# A helical minibinder against a bacterial Rieske domain protein

The binder covered a surface made mostly of loops and short stretches of strand on a bacterial Rieske domain-containing protein. Aromatic and aliphatic side chains lay there among histidines and many acidic groups.

Target sequence: MTSDTRLRRIDLLALADLPDGTMQMAFVDGIDQVIVIHTGGTVRAFQGICTHEYFELDKGFLTGGGSPGPDGRPVGTITCALHLSRFDLADGEALDPPAELPLMAYPVIIEDGRVLIEVPEGPLPVNE

Starting binder, 87 residues: NWLVDRFIRVLRKASRIMVKEKRFLLKGAVDSTKRLLRRIIKKMSKKERKEALKRLEKLLKEMPPKIRKFMEKNFADVFEELAKGAQ

Predicted starting complex, target first:
């Protein structure tokens, strides 16, 4: 469905502060959390809270598995520490109950050494 | 009023914690929910806080008594923070 929603870019963090194999939480609008994950040379951004309950994903850990990437190797997963639900880093899909909804994924832009996301103006979309 | 709507939705989901949570996970789930709720409250105007209090009272009244007691016990500090800013 075509949307008339205007988009905004939000500067989250310096790429230099996010080495490959790491993740960092950023805040949007002083309310919402966005988890930024750098694996396999790719930077991804998702809602920072687990879709089952409001547990912060940066308290969890990066794990193996997930969809195959361009080189055929799994892209990885992120595991919520509360109930150990995994989410596929390819698209945020929930892989294990009790989580059922996927993590909202946000398009990432790398510009001038900064990691930004592009999201609708207004409240950050979050699956909760 | 999206802030008030979200505050109420988060609380309604939180009411399920008591039914579904194992005892040792309960504190973690409550604490993470409270961190989000406090950030939402911080963004509310005085008018929004008054509206949220009104809807909170209605929400709690609709809960089964055991669930309501759980919410009042575990989220009292958040409810007091909301009320303080509404005065």

The binder's first helix ran past target I31, D32, E128 and Y54 toward H52 and H83. A connecting loop passed target L82, and the second helix returned along target F55 and Y54 to F27 and I31.

All structures were computed, and every effect on binding is a model's judgement of the interface, not a measurement. Each design was built from and compared with the best so far, the incumbent.

## The acidic edge and the flanks of target Y54

R6P ranked far lower than the starting binder. In the first helix, R6 had formed salt bridges with target D32 and E128, whereas proline made no steady contact. Losing that charge pairing probably mattered, and proline may also have strained the helix.

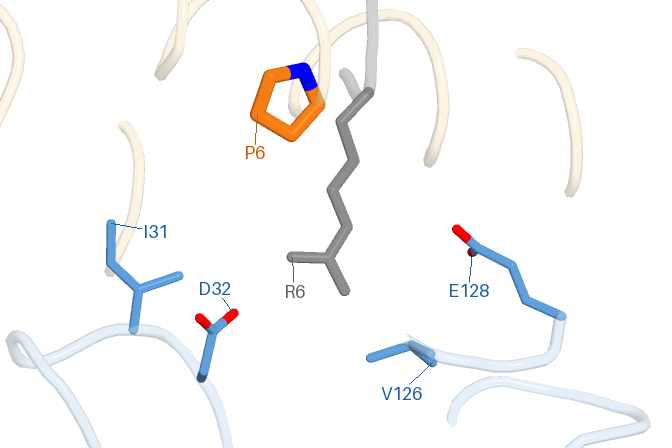
R6P near target I31, D32 and E128, with the old side chain gray, the new one orange and target residues blue. Dashes in these pictures mark polar contacts in a single prediction; some don't hold up in repeat predictions, and the text doesn't count them.

L36E, in the second helix, also ranked far lower. Like leucine, glutamate lay against target Y54, and it added a hydrogen bond to target Q33, but binder R6 lost its bridge to target E128. A polar group seemed a poor substitute for hydrocarbon beside the ring.

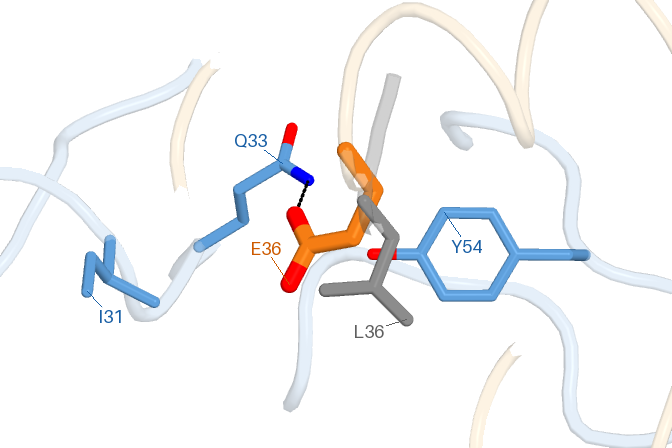
L36E with target I31, Q33 and Y54.

The V10A design ranked lower. This first-helix position touched target Y54 with either side chain, so the likely cost was thinner coverage of the ring by alanine's lone methyl group.

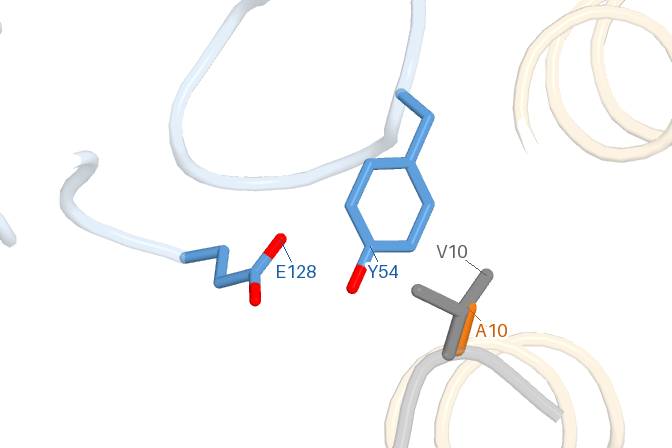
V10A beside target Y54 and E128.

With T33Y, the design ranked far lower. Threonine on the second helix had only grazed target Y54, and with tyrosine the binder could not be placed reliably. There may have been no room for a second large ring.

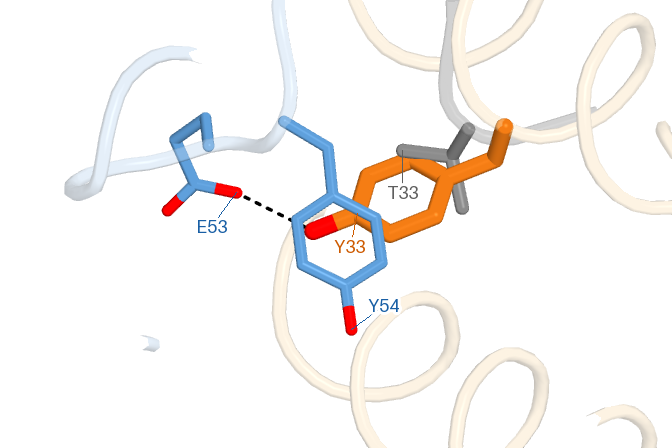
T33Y near target E53 and Y54.

## The binder's N-terminus and third helix

N1S ranked higher and became the incumbent. Neither asparagine nor serine held a steady contact with the target, and binder R39 stopped packing against target Q33. The contacts did not explain the gain.

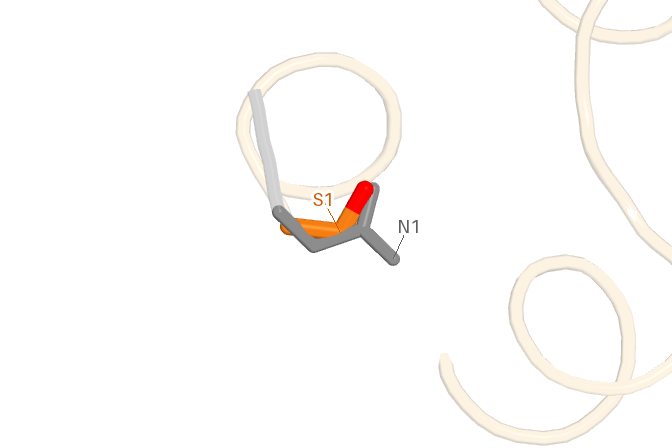
N1S, with no target residue close enough to draw.

K50R ranked about level and was not kept. It exchanged one positive side chain for another on the third helix, and neither engaged the target.

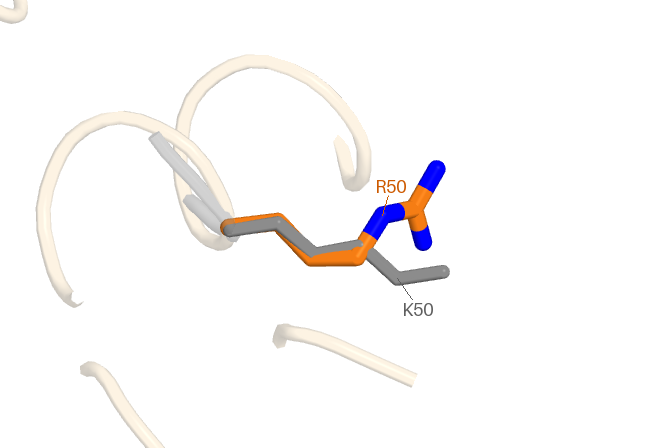
K50R, with no target residue within drawing range.

## Between target Y54 and the F27–Q33 patch

L36H ranked far lower. Histidine still met target Y54, but binder R39 lost its hydrogen bonds to the target's I31 backbone and Q33, and binder R9 took over R6's bridge to target E128. As with glutamate, a more polar residue here appeared to unsettle its neighbours.

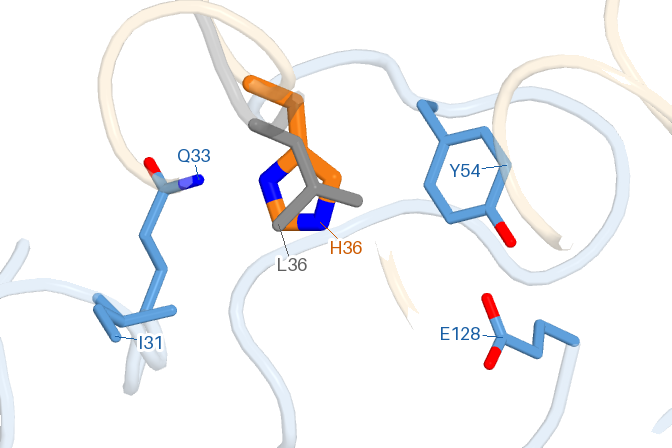
L36H among target I31, Q33, Y54 and E128.

Together, K13I and R39F ranked far lower. K13, on the first helix, had hydrogen-bonded to the backbone of target T51, H52 and E128; isoleucine merely packed against target Y54 and E128. R39, on the second, had lain across target F27 and I31 while bonding to the I31 backbone and Q33; phenylalanine retained only F27. Both replacements removed hydrogen-bond donors, and their costs could not be separated.

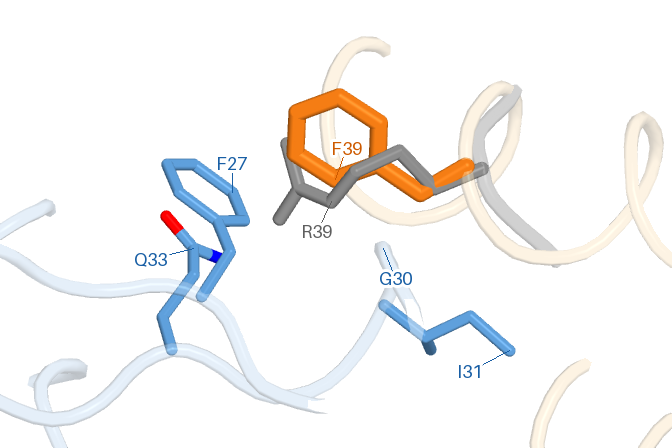
R39F with target F27, G30, I31 and Q33.

R39K alone ranked far lower too, and left no trustworthy binding arrangement. Positive charge was evidently not enough. Lysine lacks the flat guanidinium group that presumably let arginine both pack and donate hydrogen bonds in several directions.

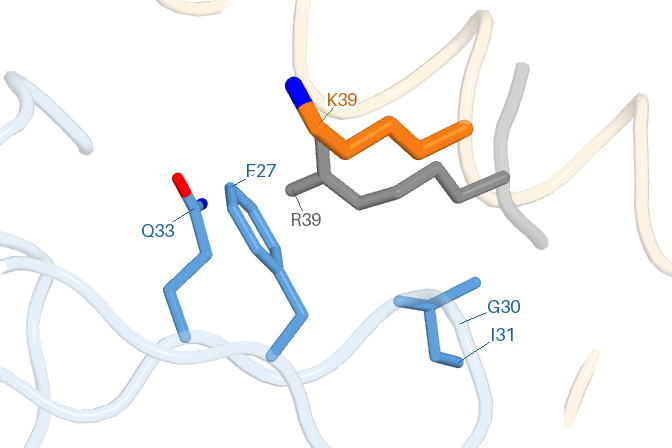
R39K near target F27, I31 and Q33.

## The histidine end and the opposite rim

The design combining E21L and A29E ranked far lower. E21, on the first helix, had hydrogen-bonded to target H83 despite sitting near the like charge of target E53. A29, on the second, had brushed target E53 and L82. The new complex was too uncertain to read; crowding an acid against target E53 was a plausible fault, but neither replacement was tested alone.

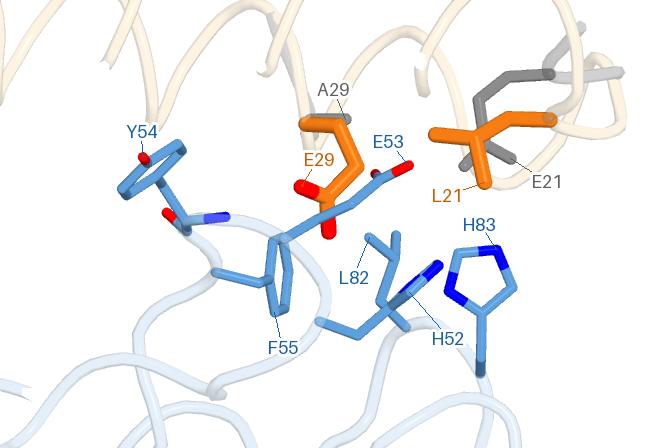
A29E and E21L laid onto the earlier design's pose, near target H52, E53, L82 and H83.

At the opposite rim, K43N ranked lower. The second-helix lysine had rested on target G30 and I31, while asparagine reached only I31, and binder I17 lost its packing on target E53. The longer chain probably covered this edge better.

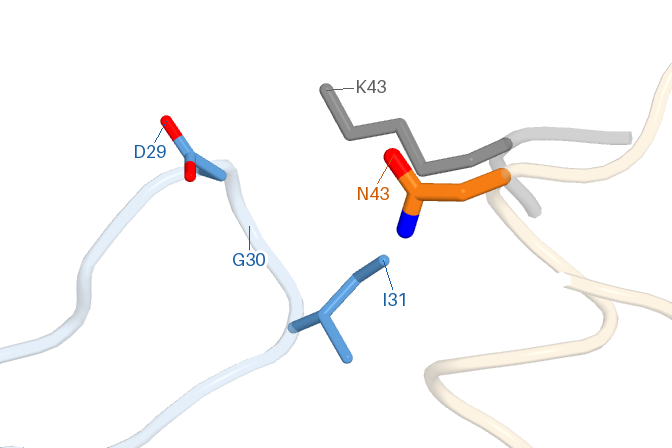
K43N beside target D29, G30 and I31.

L25N, in the connecting loop, ranked higher and was carried forward with N1S. In the incumbent, leucine had only skimmed target L82 and H83, whereas asparagine settled against L82. A smaller, polar residue may have suited this loop, though that contact alone was a thin explanation.

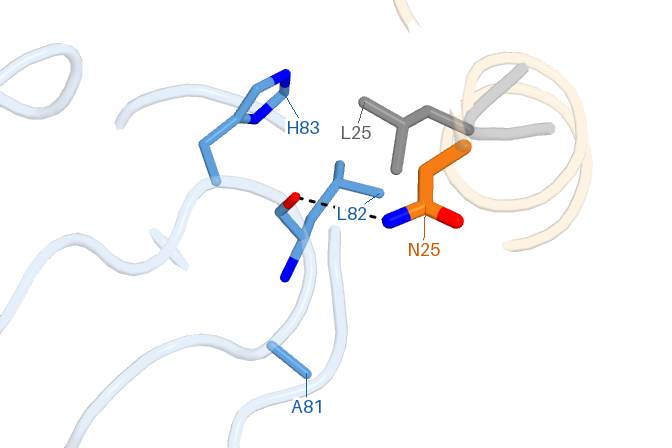
L25N with target A81, L82 and H83.

## Along the first helix

Pairing R6A with V10P gave a design that ranked far lower. The salt bridges from position 6 to target D32 and E128 disappeared, as did packing from position 10 on target Y54. Both positions had already proved sensitive, and a mid-helix proline could have added distortion.

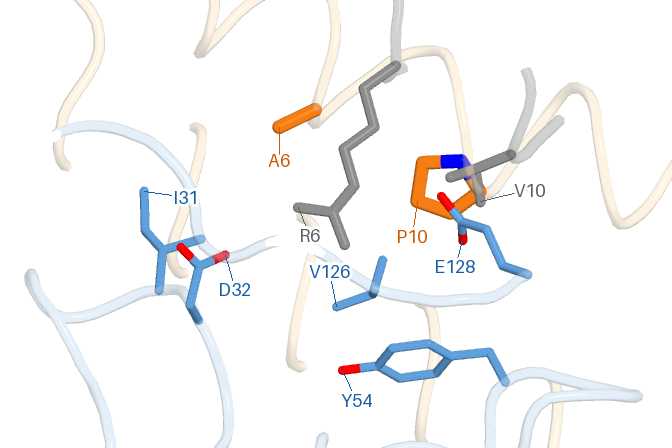
R6A and V10P near target D32, Y54 and E128.

E21Q ranked lower. Glutamine removed the like-charge pairing with target E53 and hydrogen-bonded to it instead, but the bond to target H83 went, along with binder N25's packing on target L82. Relieving an apparent repulsion did not pay, perhaps because a carboxylate better suited the nearby target histidines.

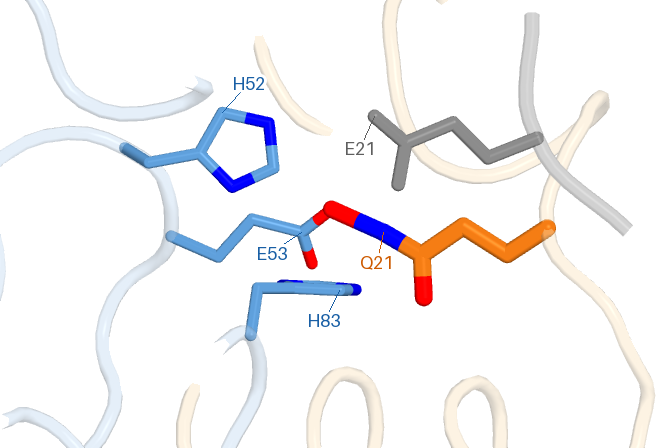
E21Q among target H52, E53 and H83.

R6Y ranked far lower. Tyrosine made only glancing contact with target I31, D32 and E128, and formed no salt bridge. Bulk did not help, which pointed to arginine's charge as the feature missing from every replacement tried here.

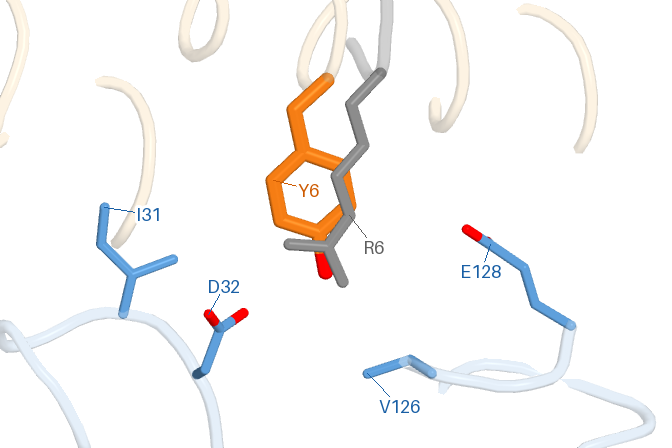
R6Y with target I31, D32 and E128.

## The aromatic pair and the patches around it

A14L with G28E ranked higher, and both joined the incumbent. On the first helix, A14 had made no steady contact, but leucine reached target Y54. On the second, glutamate packed against target F55, which glycine had scarcely touched. Binder K20 also gained a salt bridge to target E100 and binder I17 met target H52, while binder E21 lost its bond to target H83 and binder N25 left target L82. Fuller coverage of the aromatic rings was a likely benefit, although neither replacement could be credited individually.

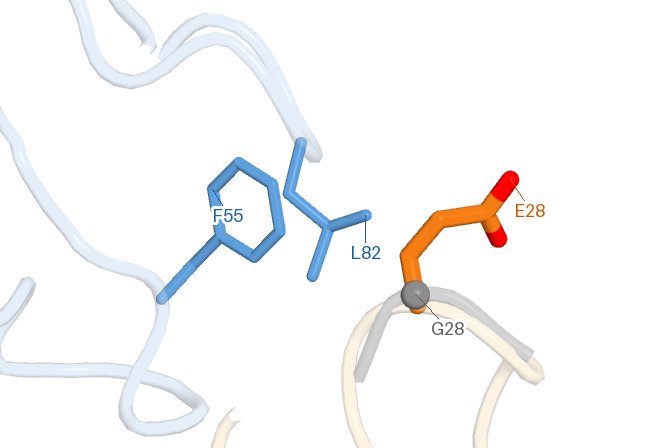
G28E beside target F55 and L82.

R39L ranked far lower. Leucine preserved the packing on target F27, I31 and Q33 but could not make arginine's hydrogen bonds; binder L14 also left target Y54, and the bridge from binder K20 to target E100 broke. Taken with phenylalanine and lysine, this suggested that the site needed arginine's shape and donors together.

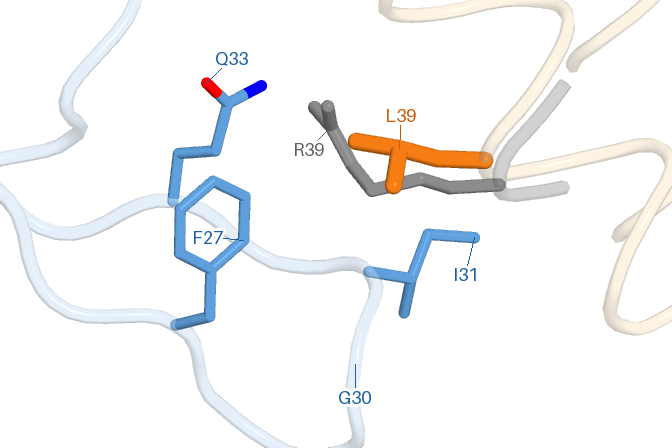
R39L with target F27, G30, I31 and Q33.

S15Y, on the first helix, ranked lower. Neither residue engaged the target steadily, yet binder R23 lost a hydrogen bond to target H83. Any effect was presumably indirect, and its cause remained unclear.

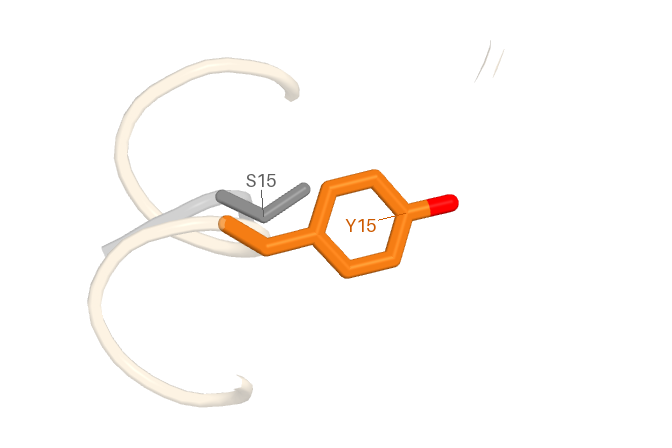
S15Y, with no target residue near enough to show.

## The interface as a whole

The best design carried N1S, A14L, L25N and G28E. It ranked far higher than the start, with a confidently predicted interface.

Final binder: SWLVDRFIRVLRKLSRIMVKEKRFNLKEAVDSTKRLLRRIIKKMSKKERKEALKRLEKLLKEMPPKIRKFMEKNFADVFEELAKGAQ

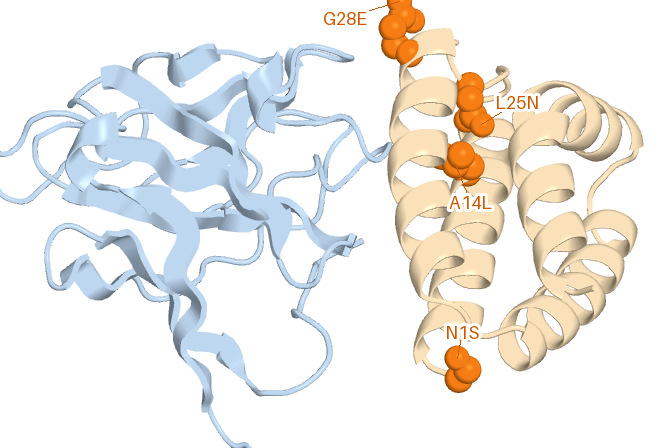
The final complex, with the target pale blue, the binder pale orange and side chains differing from the start as orange spheres.

The predictions favored aliphatic side chains around target Y54: valine at binder position 10, leucine at 36 and, as part of a pair with E28 against target F55, leucine at 14. Arginine was favored on either side, with binder R6 pairing with target D32 and E128, and binder R39 packing and hydrogen-bonding at target F27, I31 and Q33. Binder K13 bonded to the backbone of target T51 and H52, though it was never replaced alone, and lysine outranked asparagine at rim position 43.

At the histidine end, the preferred residues were glutamate at binder position 21 and asparagine at 25, which in the final model hydrogen-bonded to target H52 and E53, respectively. Binder R9, K20 and R23 added salt bridges to target E128, E100 and E53, in that order, but were not tested directly.

The predictions argued against giving up arginine at binder position 6 or 39, even for lysine at 39. They also disfavored shrinking position 10, making 36 polar, putting tyrosine at 15 or 33, and introducing proline into the first helix.